Researcher: The target is an ankyrin repeat domain-containing protein from Paenibacillus: MCWGWTALHQAVDLSIDGTLQTGGSPGEEPVDILEYLLDRGADVHITDSKGSSPIDVAMSYKSEKIVQFLQEYRPVQPD

The starting binder is an antibody Fv, numbered sequentially along each chain: VH: EVQLVESGGGLVQPGGSLRLSCATSGFYSDPPNVSWVRQPPGKALEWLGFIIILGNKETTEYSASVKGRFSISRDNSQSILYLQMNTLRAEDSATYYCARIRLSGGFTNYWGQGTSVTVSS VL: DIVMTQSPSSLAVSAGEKVTMSCKSSQSLFYSNDNKNLLAWYQQKPGQSPKLLIYWASTRYSGVPDRFTGSGSGTDFTLTINGVQAEDLAVYYCKQSYDLHTFGGGTKLELK

Folding the sequences together gives this model.
Amino acid sequence: MCWGWTALHQAVDLSIDGTLQTGGSPGEEPVDILEYLLDRGADVHITDSKGSSPIDVAMSYKSEKIVQFLQEYRPVQPD
Amino acid sequence: EVQLVESGGGLVQPGGSLRLSCATSGFYSDPPNVSWVRQPPGKALEWLGFIIILGNKETTEYSASVKGRFSISRDNSQSILYLQMNTLRAEDSATYYCARIRLSGGFTNYWGQGTSVTVSS
Amino acid sequence: DIVMTQSPSSLAVSAGEKVTMSCKSSQSLFYSNDNKNLLAWYQQKPGQSPKLLIYWASTRYSGVPDRFTGSGSGTDFTLTINGVQAEDLAVYYCKQSYDLHTFGGGTKLELK
């Protein structure tokens, strides 16, 4: 799909889809790649060409863990 | 366990209508985002359309071959997707599949077993 | 509409041989934003539903043996099976997801 997804959009999708592929359950989604990207300035609110953010991807999957993680993430800001 | 199961296929006369169902289970968001794909006996796969929910937006798109005659919808409360087929023709005879779309890239990584539709007088 | 053309329509090989098959699109499938080709390969064994083999032109899906290799970019793509096995008897389809979705006509692989 040509929607202009950022690395964070894709990481959210892959974390959830990867959990499904390995037979995992909701709540087992890894957040390590998400945290890595967020620590390096990834934007949870940046939108694709359809107006959807990385949080919207997690909401569409109904992944409560990923939604909460993205909403609660607080990076250390220099200013 | 992830599952998609198509049903509702059968024999129908030309000009008739038929509604196929795709029951889903084991996806985080049941029903998931899906494409409908058909395959006439002994012929190639043909993409028909998709339904995608992302955020609060629902998007449906159709191939030129079925646009205006077929429509895709979903019932979130029952974890079911539908393919409504109207004005059926002999060339619509095929096995019909629903397949889960992975949004990253638009690839279909889970497929149902298909349901057979025959359009004949 | 993006047209997908596969060749040959069928081929027969002996077990252990290397097989290549072609998929060509009427427009480039390279999406510069993602730096990816939006091209996938599917395998359909007789009597079965299709299965995803390769996505992004060259990335093997989980569980796909490494004898399957996807290559190419833009408009020209190749699926290679290096050392064909009996369980590889199938029809292989390419599909684009760049603008809507379109399957190719398929390549049927048979063993001699």

Where do they meet?

Modeller: All structures and outcomes here are computed predictions, with no binding measured. VH CDR-H3 meets a target helix at Asp13, Leu14 and Asp17, while CDR-H1 lies against target Ile16, Leu20 and Pro26. CDR-H2 reaches target Ser52, Val57 and Ser60. Both VH and VL contact the target's N-terminal loop, Met1 to Trp5.

Researcher: How does threonine in place of VH Ser104 alter the interaction?

Modeller: The predicted interaction is enhanced. This CDR-H3 residue keeps its backbone hydrogen bond to target Asp13, adds a side-chain bond to it, and now packs against target Gln10 and Leu14. The extra methyl probably fills space and orients the hydroxyl, outweighing some packing lost elsewhere. This becomes the parent, the design that subsequent swaps build on and are compared with.

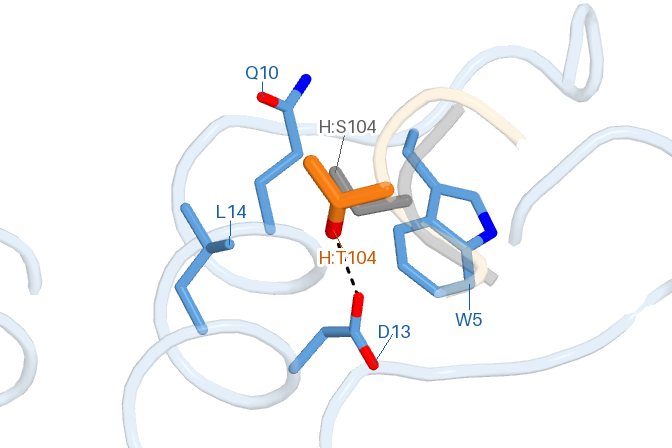
Threonine (orange) in place of VH Ser104 (gray), with target Trp5, Gln10, Asp13 and Leu14 (blue). The close-ups each come from a single predicted structure, whose polar contacts are dashed; the discussion ignores those that don't recur across predictions.

Researcher: Does aspartate in place of VH Gly55 make a better binder?

Modeller: No, a far worse one is predicted. The glycine backbone in CDR-H2 hydrogen-bonds to target Ser60, whereas the variant cannot be placed reliably. A carboxylate may be unwelcome near target Asp48 and Asp56.

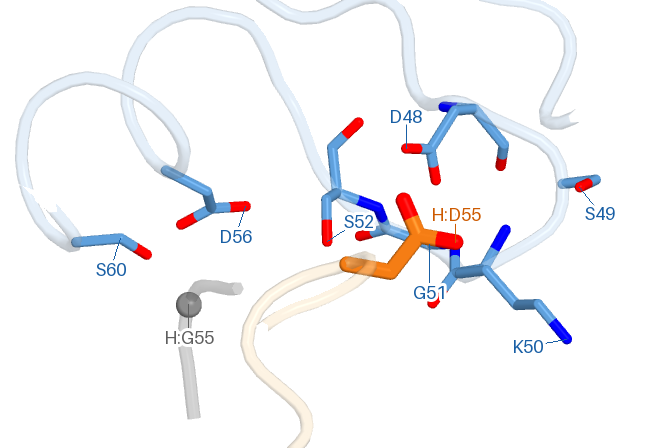
Aspartate in place of VH Gly55, overlaid on the parent's pose, with target Asp48, Ser52, Asp56 and Ser60.

Researcher: Does arginine in place of VH Gly105 raise, lower or preserve binding?

Modeller: It lowers predicted binding sharply. Glycine only grazes target Met1, and with arginine no dependable binding arrangement emerges. This part of CDR-H3 may lack room for a long, charged side chain.

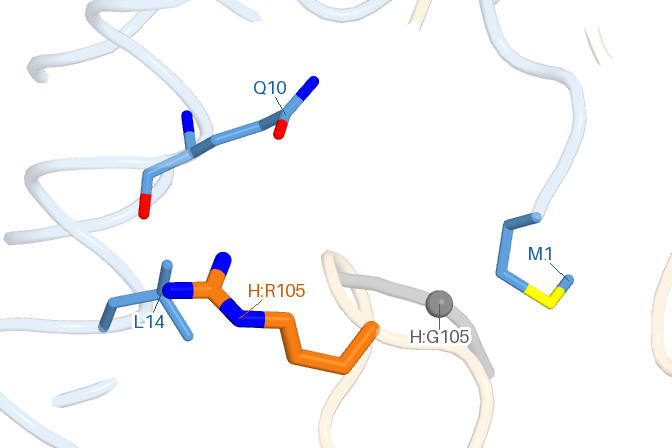
Arginine in place of VH Gly105, overlaid on the parent's pose, with target Met1, Gln10 and Leu14.

Researcher: How would aspartate in place of VL Asn33 change the interaction?

Modeller: Little change is expected, and the parent stays. Asparagine in CDR-L1 rests on target Gly4 and hydrogen-bonds to the Trp5 backbone. Aspartate merely brushes Gly4, and VL Tyr31 loses its bond to the target's Trp3 backbone. Those contacts apparently contribute little on balance.

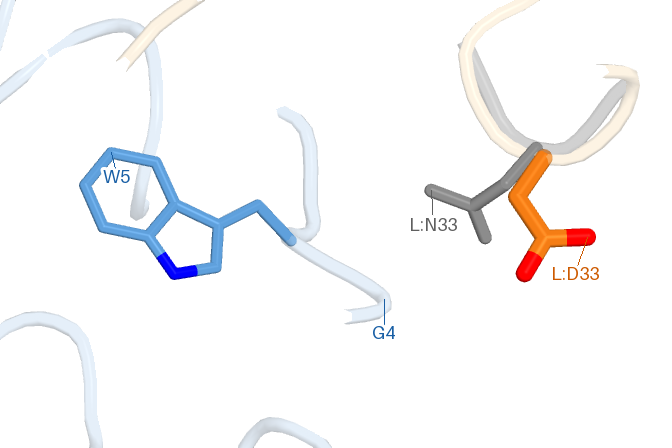
Aspartate in place of VL Asn33, with target Gly4 and Trp5.

Researcher: Would leucine in place of VL Trp56 leave the Fv binding any differently from the parent?

Modeller: Yes, more weakly, as modelled. The CDR-L2 tryptophan lightly touches target Gln10 and Leu14. Leucine makes no lasting contact, and VH Thr104 loses its packing on those same residues. The large ring may therefore support CDR-H3 against the helix.

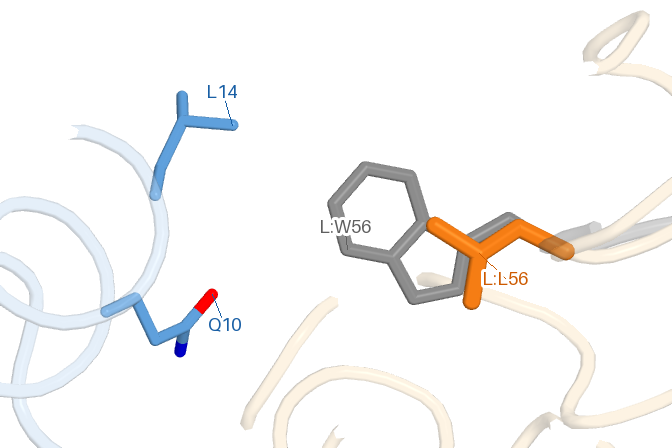
Leucine in place of VL Trp56, with target Gln10 and Leu14.

Researcher: Is arginine in place of VH Thr104 worth it?

Modeller: Probably not; binding is predicted to fall steeply. Threonine nestles among target Gln10, Asp13 and Leu14, but the arginine variant has no convincing placement. Although arginine could in principle pair with Asp13, the space seems to suit something compact.

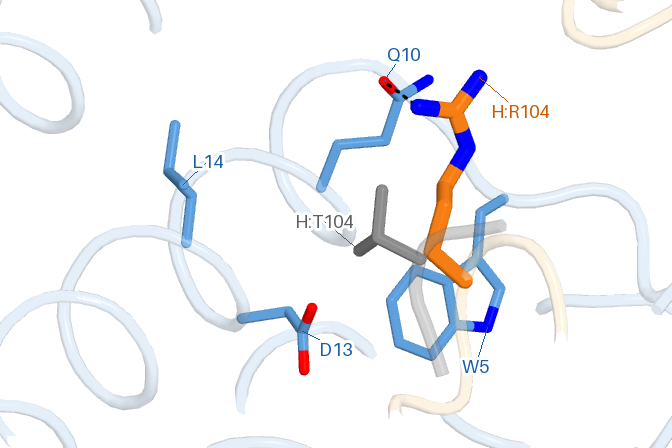
Arginine in place of VH Thr104, with target Trp5, Gln10, Asp13 and Leu14.

Researcher: How does alanine in place of VH Gly105 alter the interaction?

Modeller: The computed interaction is diminished. Alanine skims target Met1 just as glycine does, and new polar contacts appear elsewhere, including a salt bridge from VH Arg102 to target Asp13. The contacts don't explain the decline. Taken with the arginine trial at this position, it suggests the loop needs glycine's small size or backbone freedom.

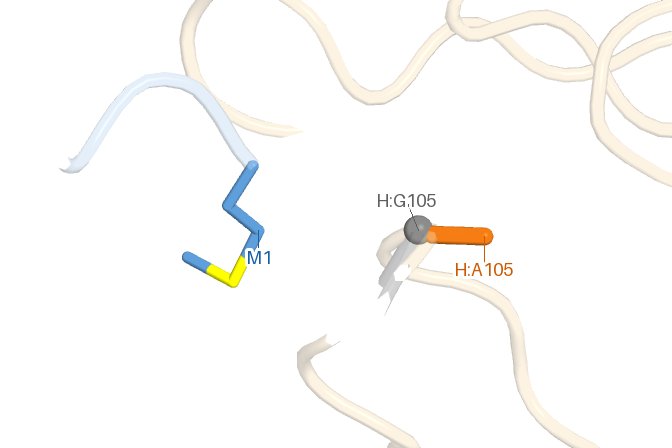
Alanine in place of VH Gly105, with target Met1.

Researcher: Does glutamine in place of VH Leu54 make a better binder?

Modeller: No, a much worse one in the prediction. Leucine in CDR-H2 lies against target Trp3, Trp5, Ser52 and Val57. Glutamine gains a hydrogen bond to target Asp48 but gives up Trp5 and Val57. A polar amide is probably a poor match for this largely hydrophobic patch.

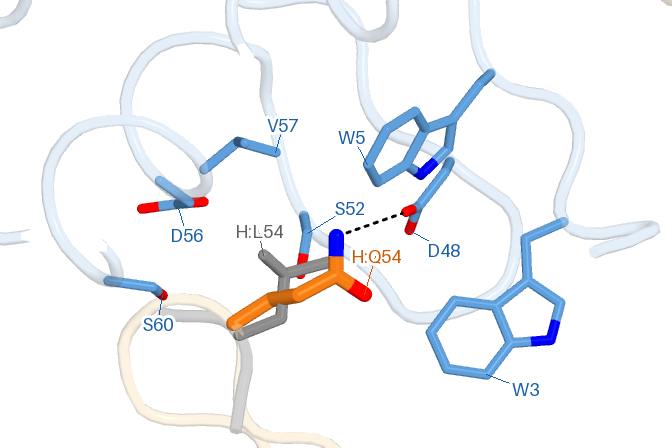
Glutamine in place of VH Leu54, with target Trp3, Trp5, Asp48, Ser52 and Val57.

Researcher: Does leucine in place of VH Gly106 raise, lower or preserve binding?

Modeller: It lowers modelled binding greatly. Glycine hardly reaches target Met1, while leucine packs against Trp3. However, VL Tyr31 and Asn33 lose their hydrogen bonds to the target backbone at Trp3 and Trp5, and Asn33 leaves target Gly4. The added bulk in CDR-H3 may pry that loop away from CDR-L1.

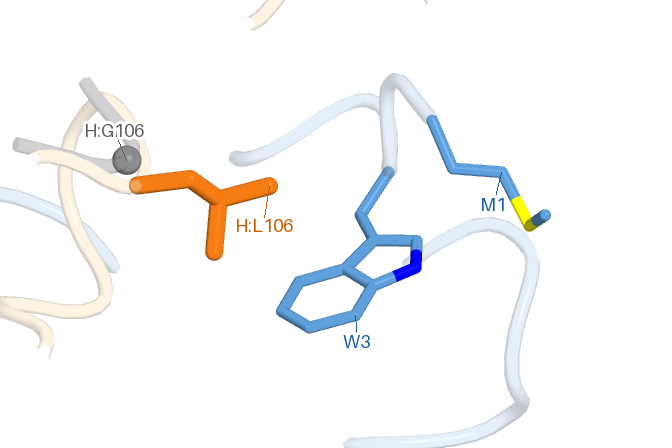
Leucine in place of VH Gly106, with target Met1 and Trp3.

Researcher: How would leucine in place of VH Arg102 change the interaction?

Modeller: It is predicted to strengthen it, and the swap joins Thr104 in the parent. Arginine's salt bridge to target Asp17 goes, but leucine keeps the packing on Leu14 and Asp17. Hydrogen bonds also appear from VH Ser29 to the target's Ser60 backbone, and between the backbones of VL Ser97 and target Met1. Nonpolar fit seems to matter more here than charge, perhaps because VH Arg100 already pairs with Asp17.

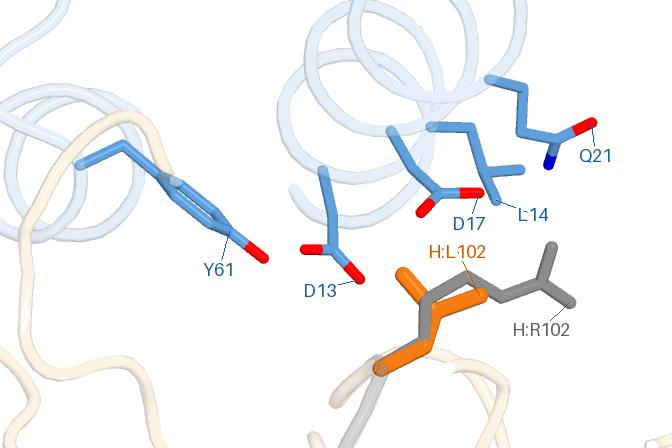
Leucine in place of VH Arg102, with target Asp13, Leu14, Asp17 and Gln21.

Researcher: Would phenylalanine in place of VH Tyr28 leave the Fv binding any differently?

Modeller: Yes, more strongly by prediction, so it is carried forward. Both rings contact target Ile16, Thr19, Leu20, Pro26, Glu29, Tyr61 and Ser63, so the contacts alone give no reason. Possibly tyrosine's hydroxyl is costly to bury without a hydrogen-bond partner.

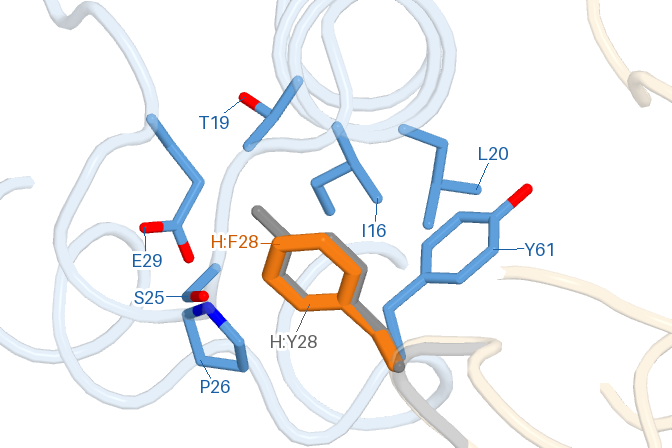
Phenylalanine in place of VH Tyr28, with target Ile16, Thr19, Leu20, Pro26, Glu29 and Tyr61.

Researcher: Is leucine in place of VL Asp34 worth it?

Modeller: Probably not; a large drop in binding is expected. This CDR-L1 aspartate hydrogen-bonds to target Gln10. Leucine only leans on it, and VL Asn33 loses its packing on target Gly4. The glutamine's amide appears to need a polar partner.

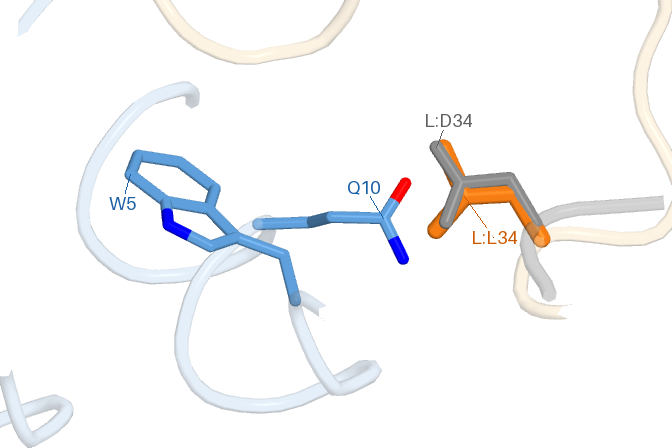
Leucine in place of VL Asp34, with target Trp5 and Gln10.

Researcher: How does glycine in place of VL Leu38 alter the interaction?

Modeller: The modelled interaction is diminished. Leucine's glancing contact with target Met1 and Cys2 disappears. VL Tyr31 gains a bond to the Met1 backbone, but both it and VL Asn33 let go of target Gly4, and VH Tyr110 loses its bond to target Gln21. Leucine may brace its CDR-L1 neighbours.

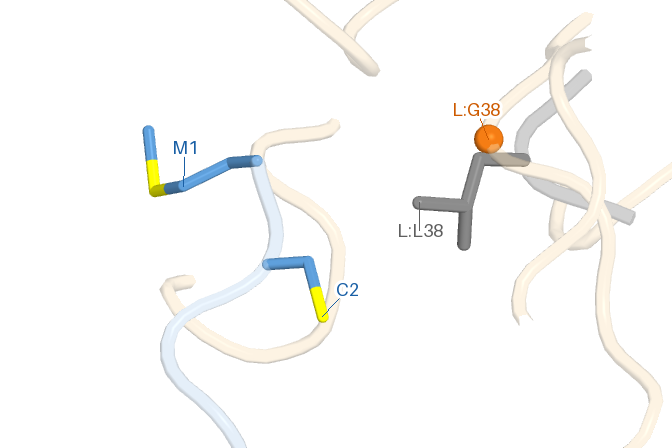
Glycine in place of VL Leu38, with target Met1 and Cys2.

Researcher: Does isoleucine in place of VL Ser97 make a better binder?

Modeller: No, a worse one is predicted. In CDR-L3, the backbone hydrogen bond to target Met1 gives way to a faint touch. CDR-L1 also loses contacts with target Gly4 and Gln10, which gains at target Cys2 and Asp17 apparently don't offset. The branched side chain may shift the surrounding loops.

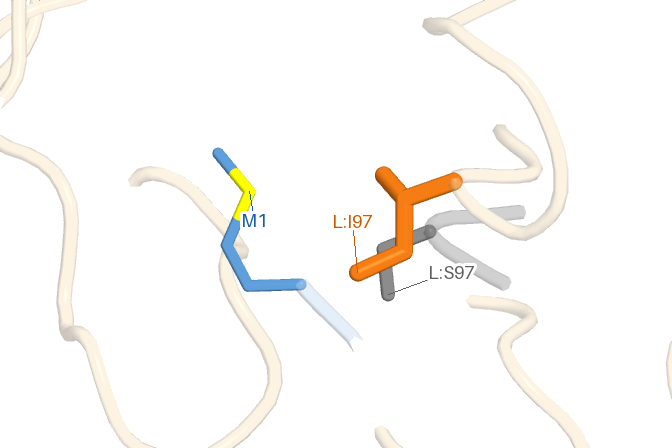
Isoleucine in place of VL Ser97, with target Met1.

Researcher: Do isoleucine in place of VH Gly55 and proline in place of VH Asn56 together raise, lower or preserve binding?

Modeller: They raise predicted binding, and both are kept. Isoleucine retains the backbone bond to target Ser60, adds another to Ser52, and packs against target Asp56 and Met59. Proline rests on target Gly51, where asparagine had no stable contact. Meanwhile VH Leu54 loses target Trp3 and Ser52, and VH Phe28 loses target Tyr61. New packing and a stiffer loop may both help, but the trial cannot credit either swap alone. It does suggest that size alone was not aspartate's problem at VH position 55.

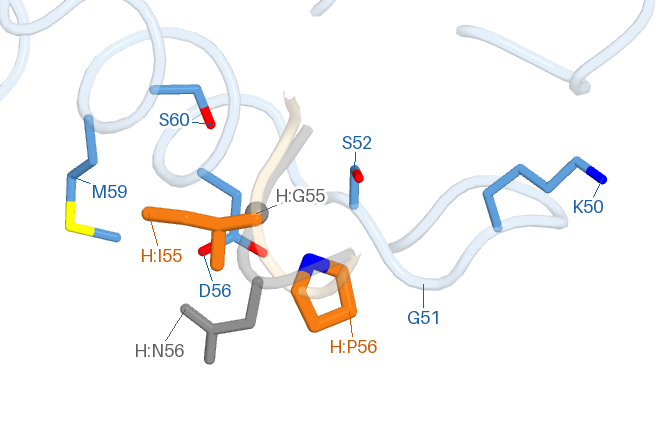
Isoleucine in place of VH Gly55 and proline in place of VH Asn56, with target Gly51, Ser52, Asp56, Met59 and Ser60.

Researcher: Which design comes out best overall?

Modeller: The one carrying VH Phe28, Ile55, Pro56, Leu102 and Thr104, with VL unchanged. It is predicted to be far better than the start, with a confidently modelled interface: VH: EVQLVESGGGLVQPGGSLRLSCATSGFFSDPPNVSWVRQPPGKALEWLGFIIILIPKETTEYSASVKGRFSISRDNSQSILYLQMNTLRAEDSATYYCARILLTGGFTNYWGQGTSVTVSS VL: DIVMTQSPSSLAVSAGEKVTMSCKSSQSLFYSNDNKNLLAWYQQKPGQSPKLLIYWASTRYSGVPDRFTGSGSGTDFTLTINGVQAEDLAVYYCKQSYDLHTFGGGTKLELK

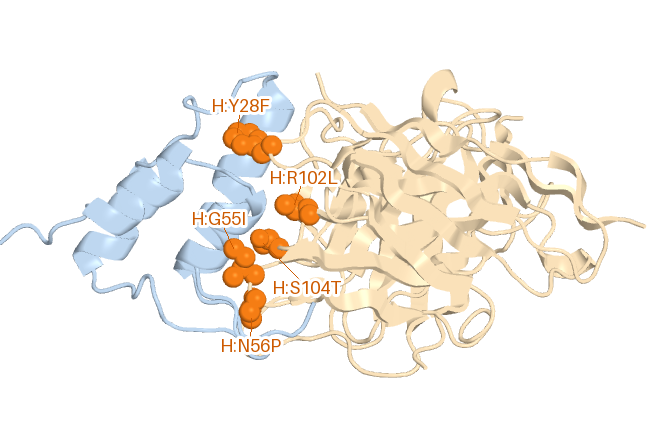
The whole final complex, with the target pale blue, the binder pale orange and the changed side chains as orange spheres.

Researcher: What does this target want from a binder?

Modeller: The predictions favor close nonpolar packing with well-placed polar partners. Along the target helix, that means compact threonine at VH 104 for Asp13, leucine at VH 102 against Leu14, and phenylalanine at VH 28 by Ile16 and Leu20, with VH Arg100 still pairing with target Asp17 and VL Asp34 bonding to target Gln10. In CDR-H2, they favor hydrophobic Leu54 followed by Ile55 and Pro56 together.

They also favor keeping VH Gly105, VH Gly106 and VL Ser97 small beside the target's N-terminus, and keeping the bulk of VL Leu38 and Trp56, though these scarcely touch the target. They disfavor aspartate at VH 55, arginine at VH 104 or 105, and trading either VH Leu54's packing for a hydrogen bond or VL Asp34's hydrogen bond for packing.